User: How can an antibody grip a surface that mixes charged loops with exposed hydrophobic side chains? The target is a Toprim domain-containing protein from unclassified Theionarchaea, and the binder is an Fv.

Target: MKENVLTLIESLKKEESAIILVEGQRDVVALRKLGINHDIKKISGKRVFDDLSFLKGKNVIILTDFDRNGRALFKRIRNELEVMGFSPNVYYWQQLKNATKGQIKGIEELSQFSE

Starting Fv: VH: EVKLVESGGGLVKLGGSLKLSCAASGFTFSEYGMSWVRQTPEKRLELVAAIYRSGSTTYYPDTVKGLFTISRDNAKNTLYLQMSRLKSEDTALYYCTRLPGNGYDPRANPYWGQGTSVTVSS VL: DIVLTQSTSSLSASLGDRVTITCRASQDLFKHLSWYQQRPDGTVKLLIYYASRLQSGVPSRFSGSGSGTDYSLTITNLEQEDIATYFCQQYLNPFHPTFGGGTKLEIK

The predicted pose of the binder on its target:
């Protein structure tokens, strides 16, 4: 588990033009502890943002929690972005969810692998 | 009109080296990622290497990591693949292909070259 | 690695027929699946991306469908120019793709 998670984090660090969408500030802190330096935006309320212009030309990566609420939010945000013409990058959410196999419920908990 | 033209293939001995080139035209080369995809004699397609538009970020599958090097010269609109320590399983038709440059273009590989053939013999 | 399985390696059909080629993935692709046509001369063209979206310049007799792990390419009203090998590709990360084994279509 730890090696698979760290391999995915190293790949994520190497992405170019990335912007990461997360649920809250604790997720931002966790990703920064892991060495992720991309732009990170917090998802607010029922939709991503009123103005999506900041996403143009970006590799938009969704990283919500893996529990029931996080999976529901992932589906909603992906659908909203697709309606607006974006093709969000779902690779890291899918692979991190699989690598942790339900033992980790949220992005915040990934910081335990920063050691 | 988008055009990708591979060159530099040929017959090479086991353990040898070869450098492939791909000349790109008809689009702004520096705005897109690029990759090499090969087709084996068994007709399987597999990624060999990928490079982001800046040239500073690359990806290799484990089969060629440390043996092949992808690079690009954005001023010359050219993609390269340096192959080293060639093995018989590296015999293939090597395609140059374009990757997306931005986050809302869902077309994985919309343009491919004709390929250049590499044969590794003992 | 994400494994793609095209269960039929070769398919024979008549002009005007309707054929369906399948691709099954080892995990959910969230519709990040594309179809390519490789003609006998080696020319490769994108047909379908994002499971069901038709690439510009591709005839409407080609269509794609599917979600999750199960995807298909349908060709209606087969024409002589459709003699080719068809490959599926997953591109959850476009820089880390894998391909199906291909399905060779012959017209009898």
């Amino acid at each position: 588990m730890k090696e698979n998670v760290l391999t995915l984090i190293e790949s994520l660090k190497k992405e170019e033009s990335a912007i990461i969408l997360v649920e809250g500030q604790r997720d931002v802190v966790a990703l920064r502890k892991l060495g992720i330096n991309h732009d990170i935006k917090k998802i607010s309320g029922k939709r991503v943002f009123d103005d999506l212009s900041f996403l143009k030309g970006k590799n938009v990566i969704i990283l919500t929690d893996f529990d029931r609420n996080g999976r529901a939010l992932f589906k909603r945000i992906r659908n909203e972005l697709e309606v607006m013409g974006f093709s969000p990058n779902v690779y890291y959410w899918q692979q991190l969810k699989n690598a942790t196999k339900g033992q980790i419920k949220g992005i915040e908990e990934l910081s335990q692998f920063s050691e | 009109e988008v055009k990708l033209v591979e060159s530099g293939g040929g017959l090479v001995k086991l353990g040898g080296s070869l450098k492939l080139s791909c000349a790109a035209s008809g689009f702004t080369f520096s705005e897109y990622g690029m990759s090499w995809v090969r087709q084996t004699p068994e007709k399987r397609l597999e990624l060999v290497a990928a490079i982001y538009r800046s040239g500073s970020t690359t990806y290799y599958p484990d089969t060629v990591k440390g043996l092949f090097t992808i690079s690009r010269d954005n001023a010359k609109n050219t993609l390269y693949l340096q192959m080293s320590r060639l093995k018989s399983e590296d015999t293939a038709l090597y395609y140059c292909t374009r990757l997306p440059g931005n986050g809302y273009d869902p077309r994985a590989n919309p343009y491919w070259g004709q390929g250049t053939s590499v044969t590794v013999s003992s | 690695d994400i494994v793609l399985t095209q269960s039929t390696s070769s398919l024979s059909a008549s002009l005007g027929d309707r054929v369906t080629i399948t691709c099954r993935a080892s995990q959910d692709l969230f519709k990040h699946l594309s179809w390519y046509q490789q003609r006998p001369d080696g020319t490769v063209k994108l047909l379908i991306y994002y499971a069901s979206r038709l690439q510009s310049g591709v005839p409407s007799r080609f269509s794609g469908s599917g979600s999750g792990t199960d995807y298909s390419l349908t060709i209606t009203n087969l024409e002589q120019e459709d003699i080719a090998t068809y490959f599926c590709q997953q591109y959850l990360n476009p820089f880390h793709p894998t391909f199906g084994g291909g399905t060779k279509l012959e017209i009898k």

Reply: It has to cover the nonpolar groups while giving partners to the polar groups it takes out of water. Structures and binding effects here are all computed, so they may be mistaken. Numbering is sequential along each chain, and binder residues carry VH or VL. Each candidate is compared with the incumbent, the best design so far.

User: What do VL Asp28Ser and VL Tyr50Leu do together?

Reply: Predicted binding is weaker. VL Tyr50 hydrogen-bonds to and rests against target Glu82, while leucine, with no hydroxyl, makes no steady contact. VL position 28 only grazes target Gln94 either way. The lost tyrosine contacts are the likelier cause, though the replacements are not separated.

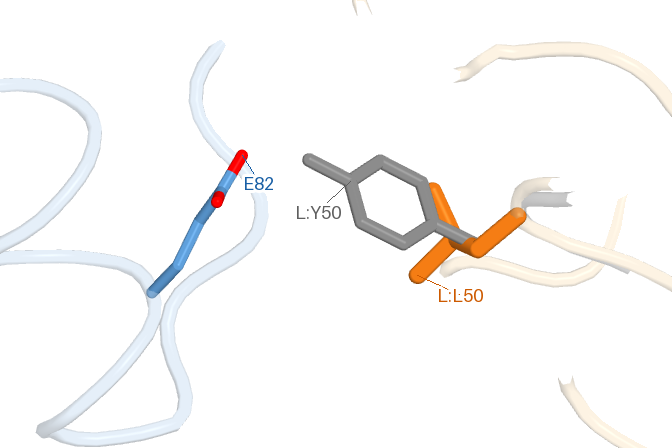
VL Tyr50Leu near target Glu82, with the old side chain gray, the new one orange and the target blue. These views use one predicted model apiece and draw its polar contacts as dashes; only those that persist from model to model count as bonds in the text.

User: And VL Phe30Tyr?

Reply: It is expected to hurt greatly. VL Phe30, in CDR-L1, lies against target Phe74, Arg78, Val90 and Gln94. With tyrosine, no reliable pose emerges, so its contacts cannot be read.

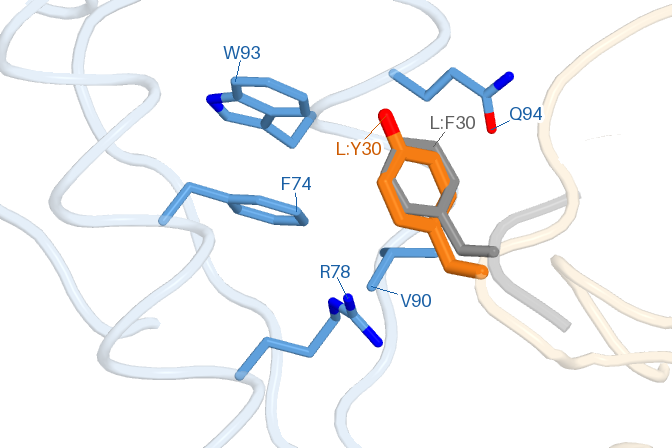
VL Phe30Tyr with target Phe74, Arg78, Val90, Trp93 and Gln94.

User: What about VH Thr57Ser?

Reply: Predicted affinity rises, and this becomes the incumbent. In CDR-H2, serine keeps threonine's hydrogen bond to the target Lys14 backbone and its contact with Lys14 and Glu16. It gives up a hydrogen bond to Glu16, while VH Ser54 gains one through its backbone. Dropping the methyl may let the loop settle more comfortably.

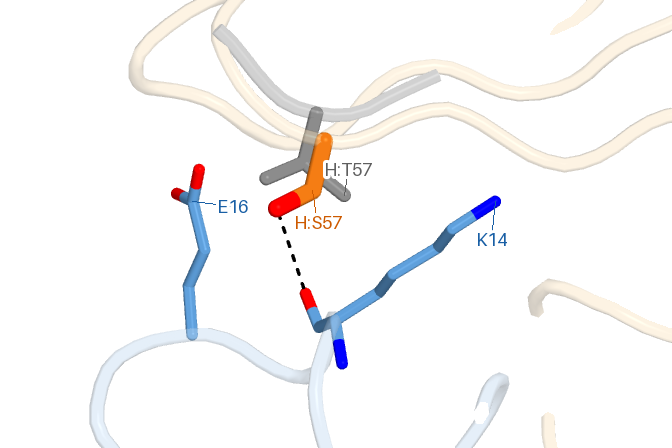
VH Thr57Ser beside target Lys14 and Glu16.

User: How does VH Tyr52Arg fare?

Reply: It makes a far poorer predicted binder. VH Tyr52 hydrogen-bonds to target Glu15 and lies across Glu15 and Glu16. Arginine forms a salt bridge with Glu15 and bonds to the target Lys14 backbone, but VH Ser54 loses its new backbone bond. An exposed salt bridge may be poor compensation for a rigid ring.

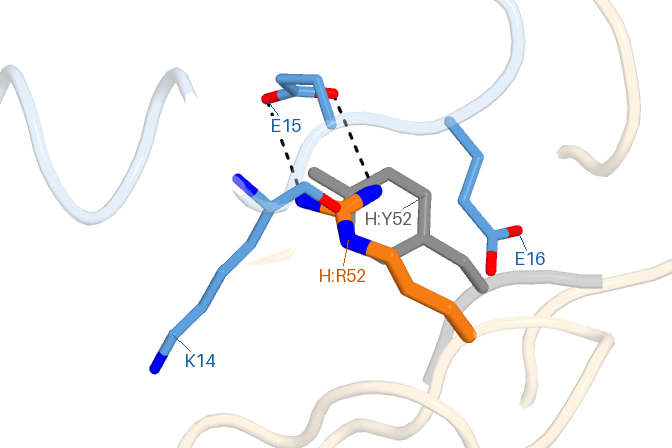
VH Tyr52Arg with target Lys14, Glu15 and Glu16.

User: What does VL Phe30Tyr do with VH Ser57 present?

Reply: It is computed to be highly unfavorable. Tyrosine keeps the ring's contacts and adds a hydrogen bond to target Gln94. The contacts don't explain the loss, but burying a hydroxyl in this largely nonpolar patch may cost more than the bond returns.

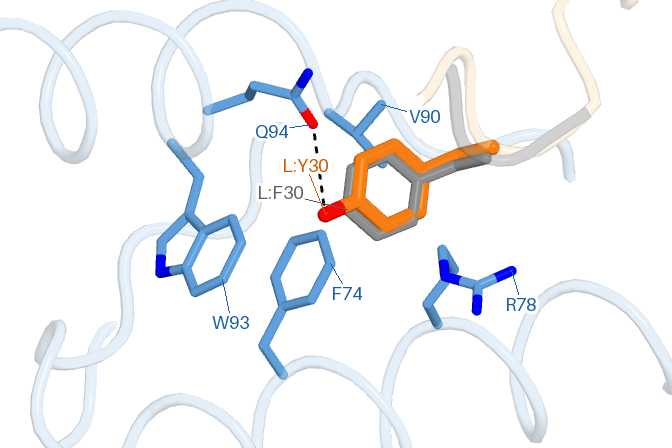
VL Phe30Tyr among target Phe74, Arg78, Val90, Trp93 and Gln94.

User: And VL Leu92Ile?

Reply: Predicted affinity falls sharply. In CDR-L3, leucine touches target Tyr91, and isoleucine touches both Tyr91 and Val90. That gain cannot account for the result. Branching next to the backbone may strain the loop.

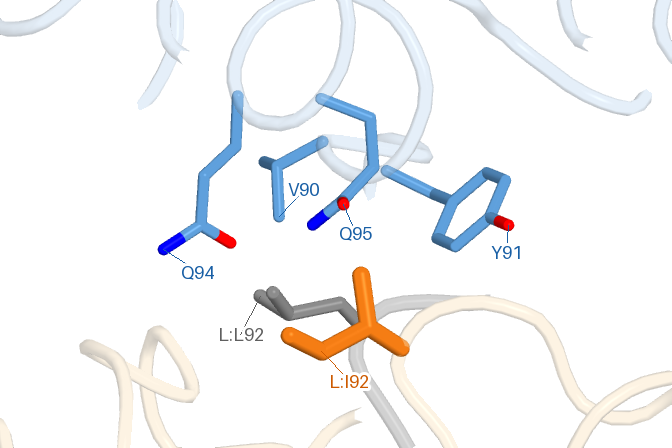
VL Leu92Ile with target Val90, Tyr91, Gln94 and Gln95.

User: What if VH Tyr52Arg and VL Phe30Tyr are combined?

Reply: Predicted binding is much weaker, as with each alone. Arginine again pairs with target Glu15, but VH Ser57 loses its hold on target Lys14. VL Tyr30 keeps the phenylalanine's contacts, now without a hydrogen bond to target Gln94.

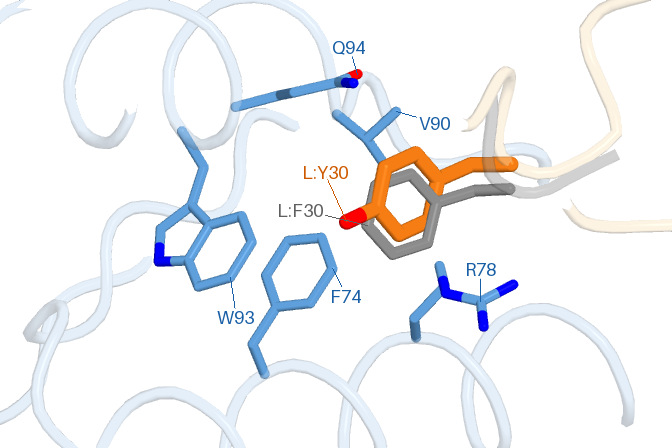
VL Phe30Tyr with target Phe74, Arg78, Val90, Trp93 and Gln94.

User: And VH Tyr52Arg with VH Ala108Glu?

Reply: The pair is expected to hurt. Arginine once more trades tyrosine's hydrogen bond to target Glu15 for a salt bridge. VH position 108, in CDR-H3, has no steady target contact as either residue. The penalty is milder than for arginine alone, hinting that glutamate helps indirectly.

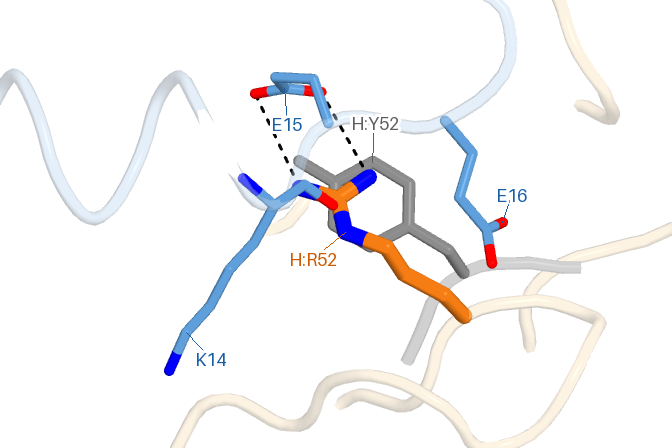
VH Tyr52Arg beside target Lys14, Glu15 and Glu16.

User: What comes of VL His32Lys with VL Leu92Met?

Reply: This is a better predicted binder and the new incumbent. Histidine rests on target Val90, whereas lysine hydrogen-bonds to target Ser87 and the Pro88 backbone. Methionine extends leucine's contact with target Tyr91 to Val90 and Gln94. Long, flexible side chains may follow this surface better, but neither replacement can be credited alone.

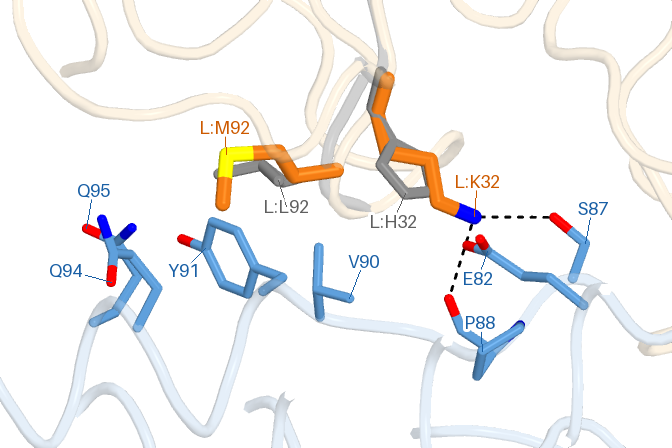
VL Leu92Met and VL His32Lys with target Glu82, Ser87, Pro88, Val90, Tyr91, Gln94 and Gln95.

User: How about VH Gly55Ala with VL Lys32Arg?

Reply: Predicted affinity is about unchanged, so the incumbent stays. Arginine keeps the bond to target Pro88, loses Ser87, touches Val90 and forms a salt bridge with Glu82. It also approaches the like charge of target Arg78, which may offset the gains. Alanine loses glycine's faint contact with target Glu16.

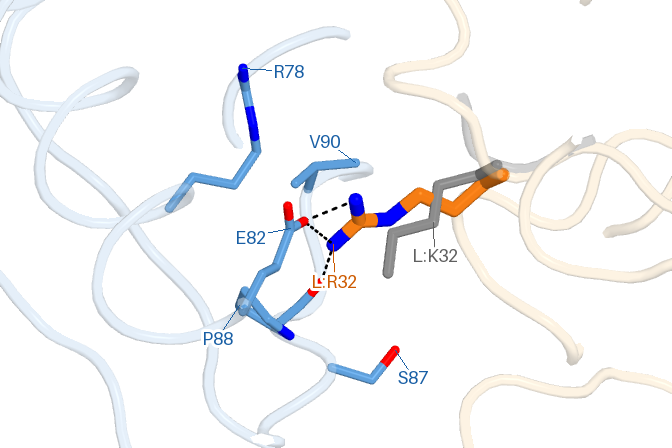
VL Lys32Arg with target Arg78, Glu82, Ser87, Pro88 and Val90.

User: And VH Asp105Lys?

Reply: It is expected to hurt severely. Aspartate only brushes target Ser87, yet with lysine the complex has no dependable pose. So little contact cannot explain this; the charge reversal may disturb CDR-H3 itself.

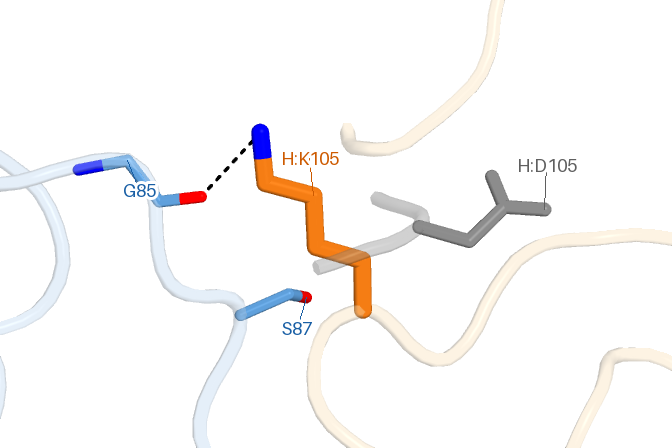
VH Asp105Lys near target Gly85 and Ser87.

User: What about VH Ala108Glu with VL His96Phe?

Reply: Predicted binding is stronger, and both enter the incumbent. Histidine barely reaches target Ser11 and Tyr91, while phenylalanine settles against Tyr91, plausibly a better match of nonpolar ring to ring. VH Glu108 still makes no steady contact. Elsewhere, VL Arg53 gains a hydrogen bond to the target Glu82 backbone. How the benefit divides is unclear.

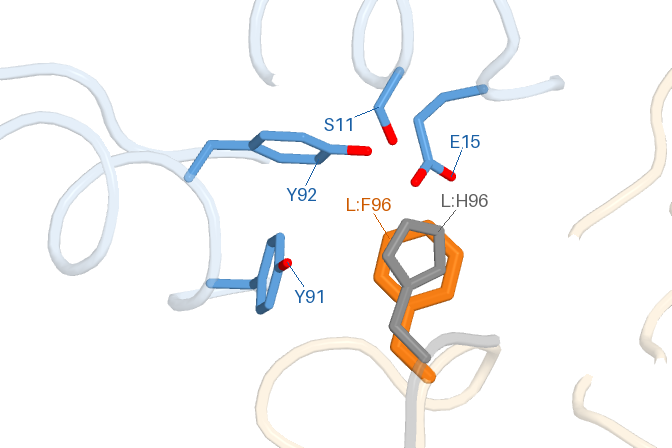
VL His96Phe with target Ser11, Glu15, Tyr91 and Tyr92.

User: And VH Arg107Val?

Reply: It is computed to be roughly neutral and is not kept. Arginine only skims target Gly85 and valine has no steady contact, so this side chain seems to contribute little.

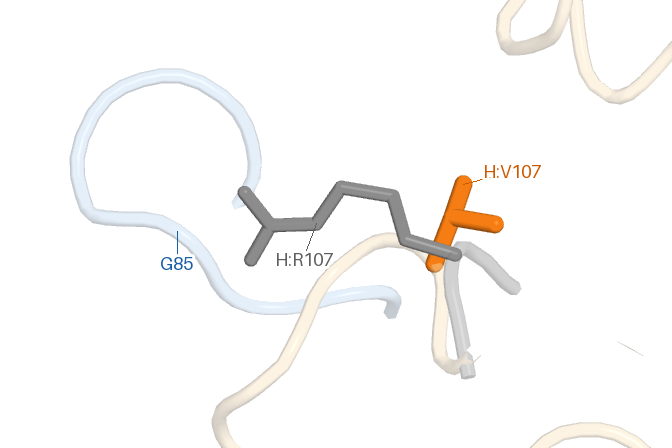
VH Arg107Val near target Gly85.

User: What do VH Asn102Tyr and VL Met92Phe do?

Reply: Predicted affinity drops steeply. VH Asn102 rests on target Gly57. VL Met92 lies along target Val90, Tyr91 and Gln94, with backbone hydrogen bonds to the first two. The candidate has no trustworthy pose, and either new ring could be too bulky.

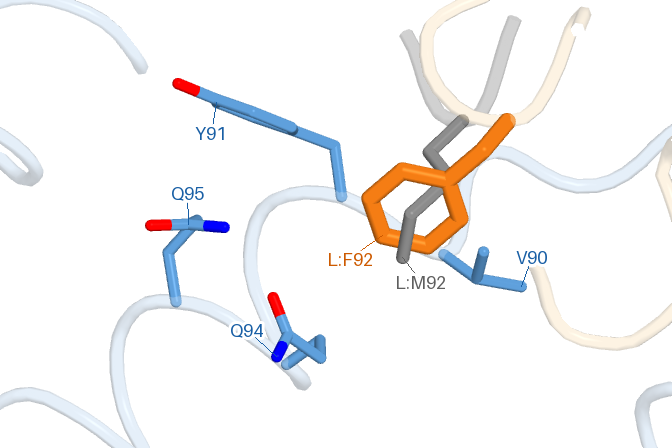
VL Met92Phe with target Val90, Tyr91, Gln94 and Gln95.

User: And VH Gly103Trp with VL Gln27His?

Reply: The combination is computed to be unfavorable. Glycine grazes target Gly57 and Lys58, and tryptophan, for all its size, only grazes Gly57 and Phe86. Histidine touches target Gln94 but loses glutamine's hydrogen bond to Gln95. That lost bond or a stiffer CDR-H3 could be responsible.

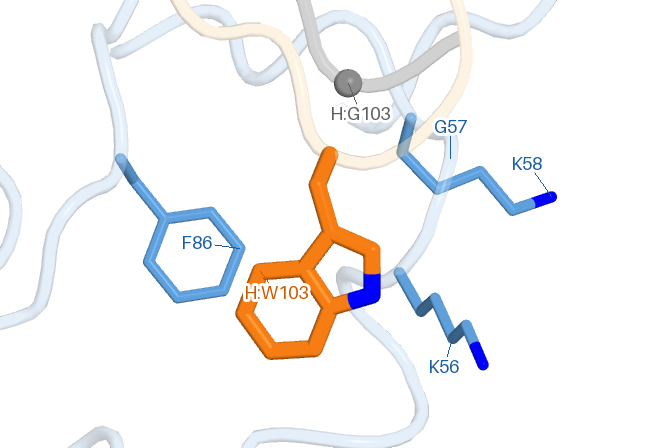
VH Gly103Trp with target Lys56, Gly57, Lys58 and Phe86.

User: Which design comes out best?

Reply: The one carrying VH Thr57Ser and Ala108Glu with VL His32Lys, Leu92Met and His96Phe. Its predicted binding is far stronger than the starting design's, and its interface is confidently modelled.

Final Fv: VH: EVKLVESGGGLVKLGGSLKLSCAASGFTFSEYGMSWVRQTPEKRLELVAAIYRSGSSTYYPDTVKGLFTISRDNAKNTLYLQMSRLKSEDTALYYCTRLPGNGYDPRENPYWGQGTSVTVSS VL: DIVLTQSTSSLSASLGDRVTITCRASQDLFKKLSWYQQRPDGTVKLLIYYASRLQSGVPSRFSGSGSGTDYSLTITNLEQEDIATYFCQQYMNPFFPTFGGGTKLEIK

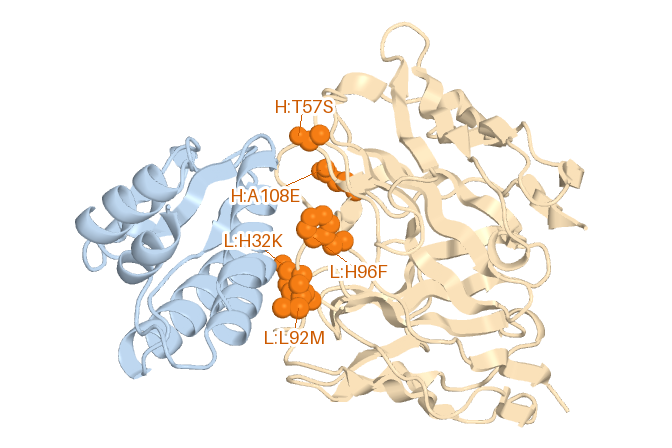
The whole final complex, with the target pale blue, the binder pale orange and the side chains that differ from the start as orange spheres.

User: So what does this target want from a binder?

Reply: The predictions favor nonpolar cover for the target's helical patch: phenylalanine at VL 30 against Phe74, Arg78, Val90, Trp93 and Gln94, with flexible methionine at VL 92 and phenylalanine at VL 96 against Tyr91.

Around that patch, they favor polar partners. VL Lys32 reaches target Glu82, Ser87 and Pro88, VL Tyr50 and VL Arg53 also meet Glu82, and VL Gln27 bonds to target Gln95. The target stretch from Lys14 to Glu16 suits tyrosine at VH 52 and a small serine at VH 57.

The predictions argue against a hydroxyl at VL 30, isoleucine at VL 92, arginine at VH 52 and lysine at VH 105. Added aromatic bulk in CDR-H3 also looks risky, though it appears only in paired replacements. An extra hydrogen bond or salt bridge does not by itself mean stronger predicted binding.